# A nanobody against a DUF2314 domain

The surface this nanobody covers combines helices, strands and connecting loops, with hydrophobic side chains lying among charged ones. It belongs to a DUF2314 domain-containing protein from Sphingomonadales, of which the sequence may be a single domain.

Target: MHAAIVAAKRSLPVFFGHATSPGPGESNFIVKYDVVPEDKTEFVWAEVISHRGDVTIARILNTPADRRFKLGDQVTIRDAQIIDWGYFRDGKMQGGTTMRVLIGRMELAEARKMLNRLGW

Starting nanobody: QVQLQESGGGLVQAGGSLRLSCAASAALDFRYITGWYRQAPGKERAAAAAANSGGRTDAADSVKGRFTISRDNAKNTVYLQMNSLKPEDTAVYYCAALDILEEGTTYWGQGTQVTVSS

Here is the predicted structure of the unmutated complex.
């Protein structure tokens, strides 16, 4: 998991190059971020609306445990809060290094194979 | 949270066709893998067919060429077209949605019975 976070953080500029100027067939630019950095209790996915400098405006895609936030809320995210990213190109997930770690922990090999065939 | 409701099950003669529908309470966007599972008497629940939001599909070898999954994203509905039905296809069929962004949390419908008579 830690190595996946390091890889995601190092490649963040490449991700934002795609997110701010999407190529053909590229869609659903998402980041996983630390909801409250001071508490460090949860991470959620959010879909990128805009990015400039080290600031991302995004919309939350998970239901946060922290009741100050709700699914669908628009939030401001700093680059330092981001631990993973992903987007789709022609139906296949790009990036998602922490997501791939979690998928790799699934017990059933058939389930892992199915997800890969369906673009994950 | 997504609620799923199946319809279209019933009794059909071998060689016949049946179309199952699954209505979702929310949009089945890119984060969901949706599919149909089935459970025959005395057996474990097994995947029959699955699809992503972008039109990629997968099917178990036992149903390839006979079952076709499709999605109507505008209606939040998933379909299973079952052709050339055999008695061994007799099972309860469950609609499922796997939320990849929620660590694979799976939402299940209540199931619909399909019975194929010889």
């Amino acid at each position: 998991m830690h190595a996946a976070i390091v890889a995601a953080k190092r490649s963040l500029p490449v991700f934002f190059g795609h997110a701010t100027s999407p190529g053909p067939g590229e869609s659903n630019f998402i980041v996983k971020y630390d909801v409250v950095p001071e508490d460090k209790t949860e991470f959620v996915w959010a879909e990128v609306i805009s990015h400039r400098g080290d600031v991302t405006i995004a919309r939350i895609l998970n239901t946060p445990a922290d009741r100050r936030f709700k699914l669908g809320d628009q939030v401001t995210i700093r680059d330092a809060q981001i631990i993973d990213w992903g987007y789709f190109r022609d139906g296949k997930m790009q990036g998602g290094t922490t997501m791939r770690v979690l998928i790799g922990r699934m017990e059933l090999a058939e389930a892992r194979k199915m997800l890969n065939r369906l673009g994950w | 949270q997504v609620q799923l409701q199946e319809s279209g099950g019933g009794l059909v003669q071998a060689g016949g066709s049946l179309r199952l529908s699954c209505a979702a309470s929310a949009a089945l966007d890119f984060r969901y893998i949706t599919g149909w599972y089935r459970q025959a008497p005395g057996k474990e629940r097994a995947a029959a067919a699955a699809a992503n939001s972008g039109g990629r599909t997968d099917a178990a070898d036992s149903v390839k060429g006979r079952f076709t999954i499709s999605r109507d994203n505008a209606k939040n509905t998933v379909y299973l077209q079952m052709n050339s039905l055999k008695p061994e296809d007799t099972a309860v069929y469950y609609c499922a949605a796997l939320d990849i962004l929620e660590e694979g949390t799976t939402y299940w419908g209540q199931g619909t019975q399909v019975t194929v008579s010889s």

Structures and outcomes alike are computed, with a predicted interface score settling each verdict in place of an experiment. Numbering is sequential along each chain, without an antibody scheme. Each step alters the template, the best design so far, and is compared with it.

## The binding loops

Problem 1. Binder Arg56 in CDR2 hydrogen-bonds to the target's Asp90 backbone and rests on Leu118. In CDR3, Ile100 lies against target Met99, Leu115 and Trp120, while Thr106 has no steady partner. What do R56I, I100V and T106D do together?

Solution. The set is predicted to be deleterious and is dropped. Ile56 meets target Gly91, Lys92 and Leu118 but loses the hydrogen bond, Val100 keeps only Trp120, and Asp106 stays unengaged. Either loss could outweigh the few contacts gained elsewhere.

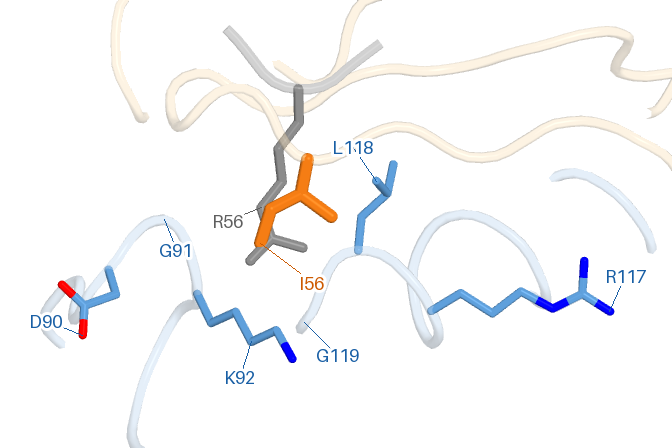
R56I near target Asp90, Lys92 and Leu118, with the old side chain gray, the new one orange and target residues blue. Each close-up shows one of several predicted models, with close polar atoms joined by dashes; the discussion ignores those that don't recur across predictions.

Problem 2. Binder Leu101 in CDR3 touches target Trp45 and Leu61, and its backbone bonds to Asn62. How does the larger ring of L101F fare?

Solution. It is inferior by the score, so leucine stays. Phe101 keeps those contacts and adds target Ile30, Met99 and Trp120, but binder Ile33 loses Trp120, Arg56 loses its hydrogen bond, and Glu102 trades target Asn62 for Thr63. The ring may gain its contacts by displacing its neighbours.

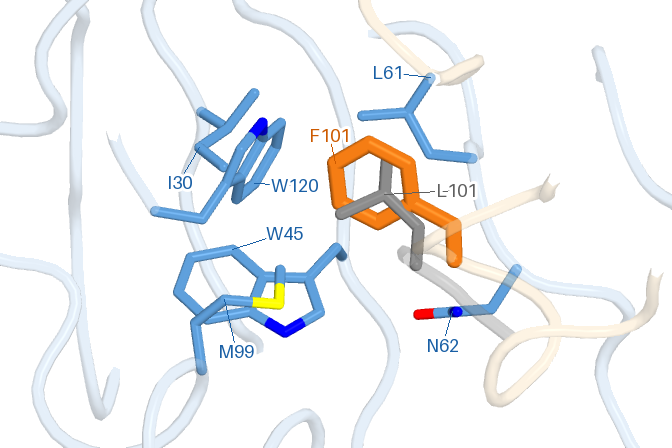
L101F among target Ile30, Trp45, Leu61, Met99 and Trp120.

Problem 3. Binder Phe30 in CDR1 sits against target Asn28, Ile30 and Phe88, and Gly104 in CDR3 makes no lasting contact. What follows from F30W with G104V?

Solution. The pair is predicted to destabilize the complex greatly and is set aside. The binder shifts: Trp30 adds target Leu61 and a backbone bond to Arg117, Val104 meets Met106 and Met114, and binder Ile33 and Asn52 both leave Leu118. The shift probably matters, though neither substitution can be singled out.

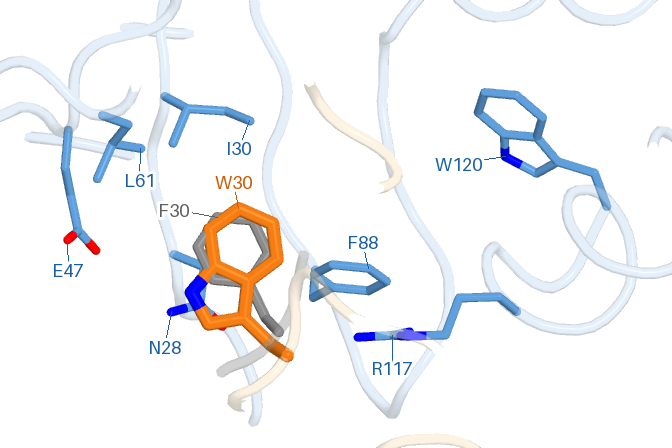
F30W with target Asn28, Ile30, Leu61, Phe88 and Arg117.

## CDR2 and the target's C-terminal helix

Problem 4. In CDR2, binder Asn52 bonds to the target's Leu118 backbone, while Asp58 lies against Arg117 and Leu118, forming a salt bridge with the arginine. Gly104 is unengaged. What happens with N52D, D58V and G104V?

Solution. The combination is expected to enhance affinity and becomes the template. Asp52 only grazes the target, but Val58 covers target Met114, Arg117 and Leu118, and Val104 covers Leu102, Ile103 and Met106. Framework residues Tyr37 and Ala47 also reach the target. Hydrophobic burial plausibly repays the lost polar bonds, since exposed salt bridges often contribute little.

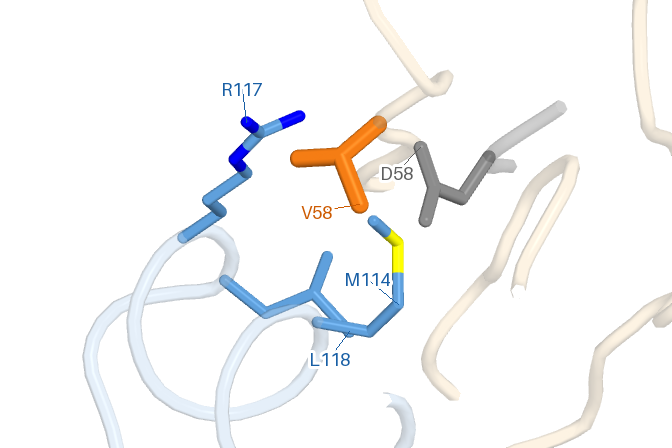
D58V beside target Met114, Arg117 and Leu118.

Problem 5. Binder Ala51 brushes target Leu118, and the backbone of Ala59 bonds to Arg117. Where do A51M and A59I lead in CDR2?

Solution. The pair is superior by the score, and both substitutions carry forward. Met51 still brushes Leu118 and Ile59 keeps the backbone bond, so the contacts do not explain the gain.

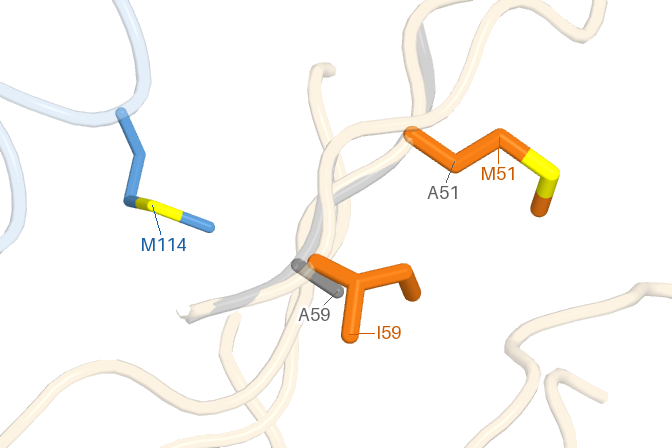
A59I and A51M, shown with target Met114.

Problem 6. Binder Gly54 in CDR2 lightly touches target Gly91, and Ile59 holds the backbone bond to Arg117. What is the effect of G54E with I59D?

Solution. They are predicted to be strongly deleterious, leaving no reliable pose, and are discarded. Losing glycine's flexibility, losing isoleucine's bulk or adding negative charge could each be responsible.

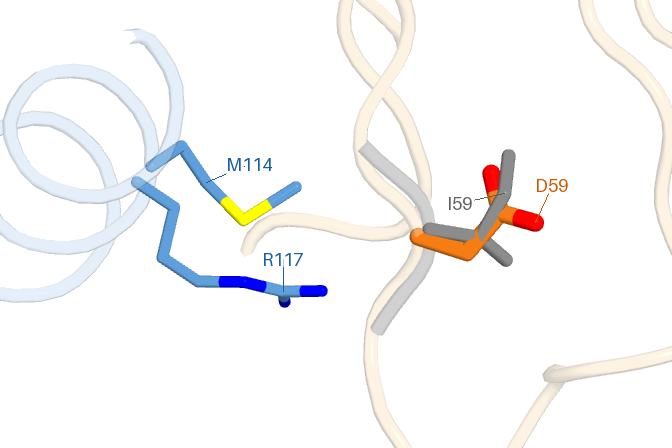
I59D laid onto the earlier pose, near target Met114 and Arg117.

Problem 7. Binder Ser53 in CDR2 just reaches target Phe88 and Gly91. How does S53E compare?

Solution. It is far inferior by the score, and serine remains. The binder can no longer be placed with confidence. A long, charged side chain may fit poorly beside an aromatic ring and a loop backbone, so a light contact need not mean spare room.

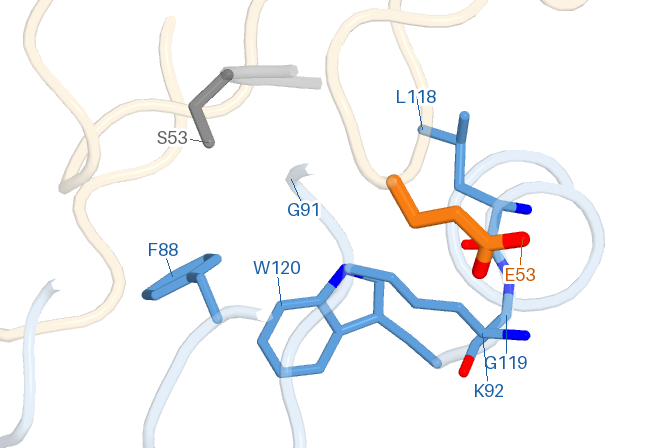
S53E laid onto the earlier pose, near target Phe88, Gly91 and Leu118.

Problem 8. Binder Met51 skims target Leu118, Ser53 skims Phe88 and Gly91, and Val104 lies on Leu102, Ile103 and Met106. What comes of M51F, S53R and V104I?

Solution. The trio is expected to reduce affinity sharply and is not kept. No dependable pose emerges. With both glutamate and arginine at 53 accompanying a large drop, size may matter more than the sign of the charge, although the other substitutions could contribute.

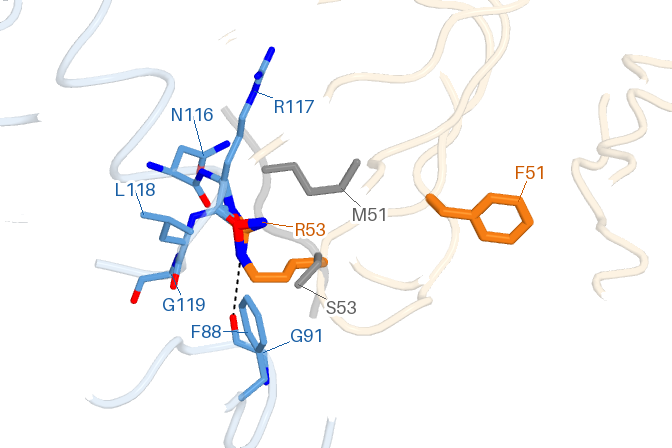
S53R and M51F near target Phe88, Gly91 and Leu118.

## Across the three loops

Problem 9. Binder Val104 contacts the target's Leu102, Ile103 and Met106. What does the reversal V104G do?

Solution. It is predicted to be neutral, and the template keeps valine. Gly104 retains only a glancing contact with Met106, so this packing seems dispensable. That suggests the gain in step 4 comes from N52D, D58V or both.

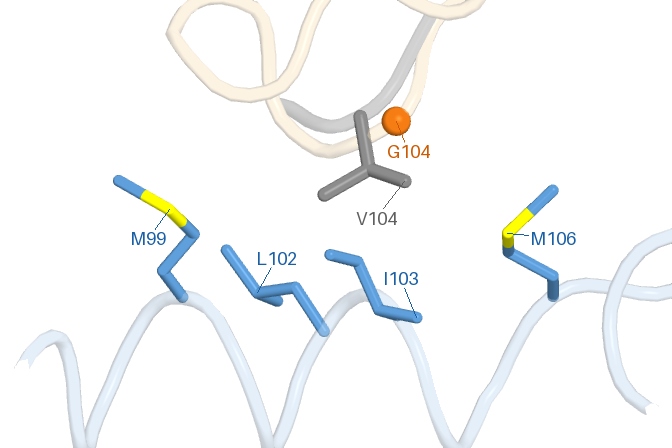
V104G beside target Leu102, Ile103 and Met106.

Problem 10. Binder Arg31 in CDR1 bonds to the target's Leu61 backbone, and Leu98 in CDR3 rests on Met106. How do R31Q and L98F fare?

Solution. Together they are predicted to destabilize the complex severely, so the template stands. There is no trustworthy pose to inspect. Glutamine may be too short for the bond, or phenylalanine too bulky for its site.

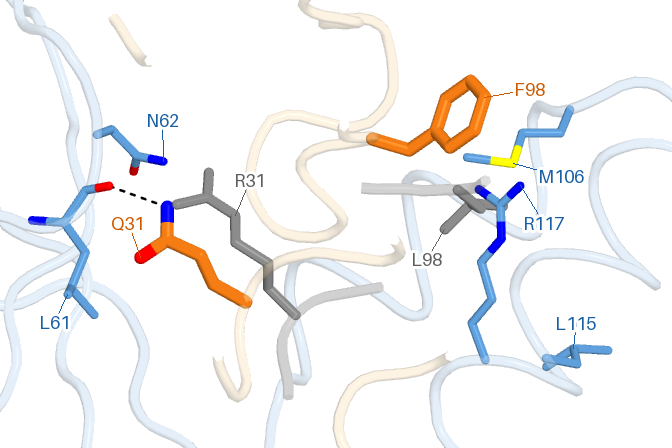
R31Q and L98F with target Leu61, Asn62, Met106 and Leu115.

Problem 11. Binder Phe30 still faces target Asn28, Ile30 and Phe88. What is the outcome of F30I?

Solution. The substitution is far inferior by the score and is rejected, with no convincing placement of the binder. Isoleucine is hydrophobic too, so this patch probably needs the reach or flat face of an aromatic ring.

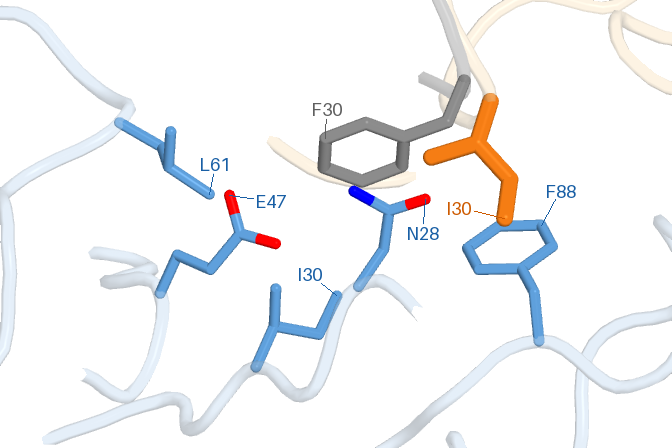
F30I laid onto the earlier pose, near target Asn28, Ile30 and Phe88.

Problem 12. Binder Ile100 now nestles against target Met99 and Trp120. What does I100D change?

Solution. It is expected to reduce affinity greatly, and isoleucine stays. The pose becomes uncertain. Aspartate would have to shed water against largely nonpolar neighbours. A need for hydrophobic bulk here also fits valine's reduced contact in step 1.

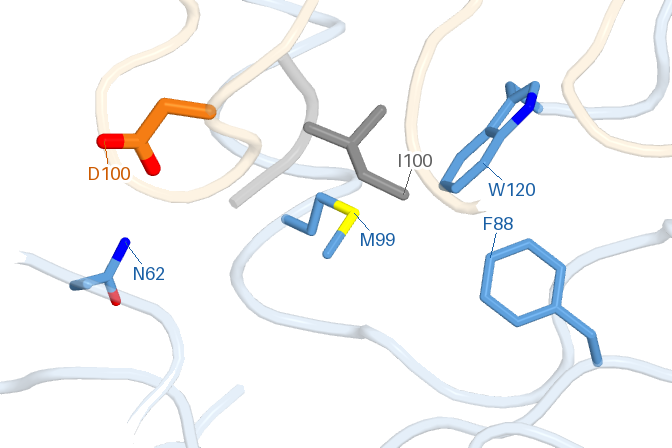
I100D laid onto the earlier pose, near target Phe88, Met99 and Trp120.

Problem 13. Binder Ile59 bonds to target Arg117 through its backbone. How does I59R turn out?

Solution. It is predicted to be strongly deleterious and is left behind. Arg59 loses the bond and only grazes target Met114 and Arg117. Binder Ala47 also loses its backbone bond to Glu110, and Ala50 leaves Met114. Repulsion from Arg117 is possible, but the aspartate variant also fares badly, so charge of either sign may unsettle this segment.

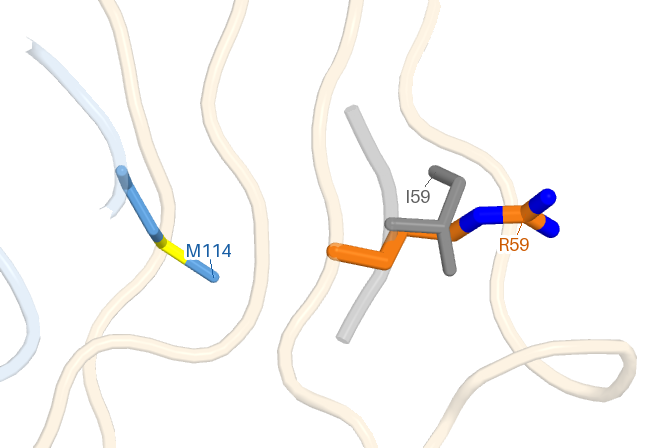
I59R, shown with target Met114.

Problem 14. Binder Ile33 in CDR1 presses on target Leu115 and Trp120, while Ser53 sits lightly by Phe88 and Gly91. What results from I33G with S53L?

Solution. The pair is much inferior by the score and is abandoned, giving no reliable pose. Glycine removes a hydrophobic side chain and leucine may crowd position 53. Either could suffice.

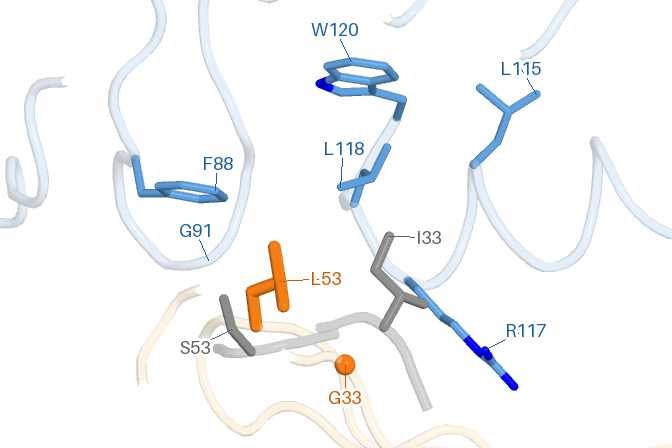
S53L and I33G among target Phe88, Gly91, Leu115 and Trp120.

Problem 15. Binder Phe30 contacts target Asn28, Ile30 and Phe88. What does F30W do alone on the present template?

Solution. It is predicted to stabilize the complex and joins the template. Trp30 keeps those partners and extends to target Leu61, probably burying more surface with its broader ring. Tryptophan at 30 and valine at 104 are also present in step 3, so the intervening CDR2 substitutions apparently change how that pair is accommodated.

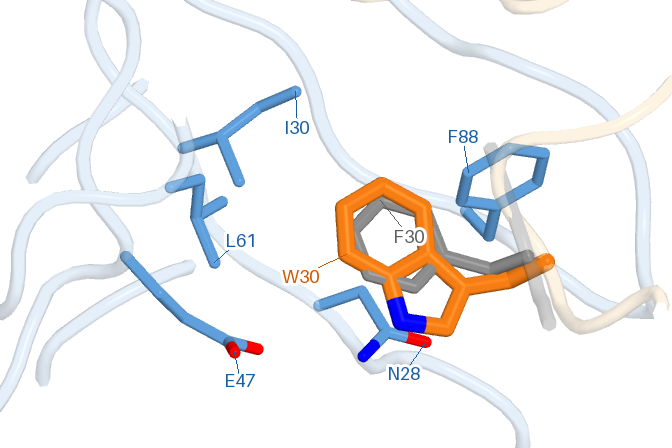
F30W against target Asn28, Ile30, Leu61 and Phe88.

Problem 16. Binder Ile33 lies on target Leu115 and Trp120, and Ser53 borders Phe88 and Gly91. What about I33M with S53F?

Solution. These are expected to reduce affinity markedly and are not adopted. The model finds no assured pose. Every enlargement at 53 accompanies this result, which points to crowding, though methionine at 33 is untested alone.

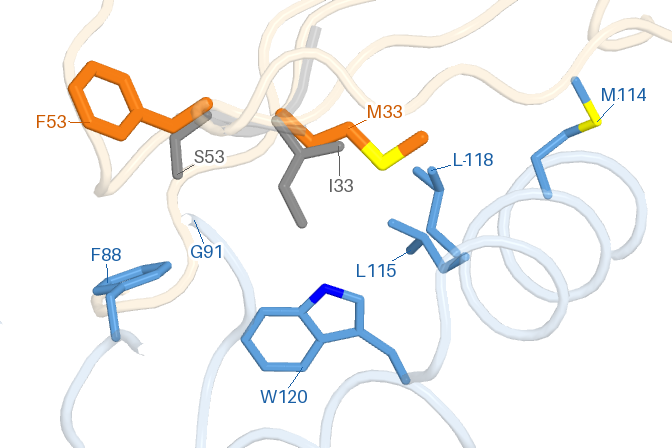
I33M and S53F laid onto the earlier pose, near target Phe88, Gly91, Leu115 and Trp120.

## The whole interface

The best design comes from step 15 and carries F30W, A51M, N52D, D58V, A59I and G104V. It is far superior to the start by the score, with a confidently predicted interface.

Final nanobody: QVQLQESGGGLVQAGGSLRLSCAASAALDWRYITGWYRQAPGKERAAAAAMDSGGRTVIADSVKGRFTISRDNAKNTVYLQMNSLKPEDTAVYYCAALDILEEVTTYWGQGTQVTVSS

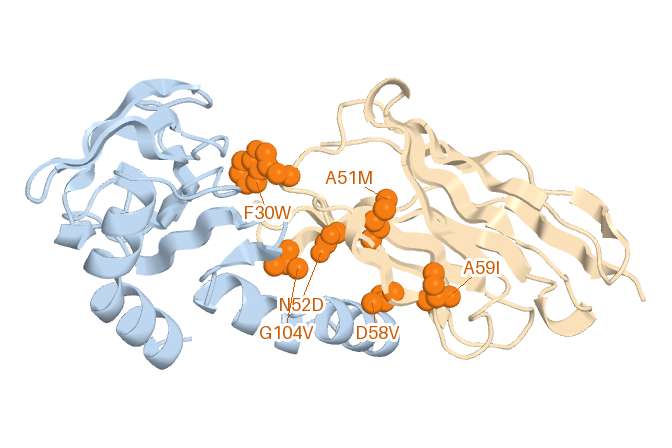
The final complex, with the target pale blue, the binder pale orange and side chains that differ from the start as orange spheres.

The predictions favor hydrophobic contact in two regions. Around target Ile30, Leu61, Phe88, Met99 and Trp120, they favor a large aromatic at binder position 30, isoleucine at 100 and leucine at 101. Along target Met114 to Leu118, the preferred design places Val58 and Ile33, though neither is tested alone. Hydrogen bonds from binder Arg31, Leu101, Glu102 and the backbones of Ala47 and Ile59 accompany this packing, as does a salt bridge from Glu103 to target Lys32.

Position 104 accepts either valine or glycine. The predictions argue for keeping 53 small and for avoiding charge at 59 and 100, a smaller aliphatic side chain at 30, and phenylalanine at 101.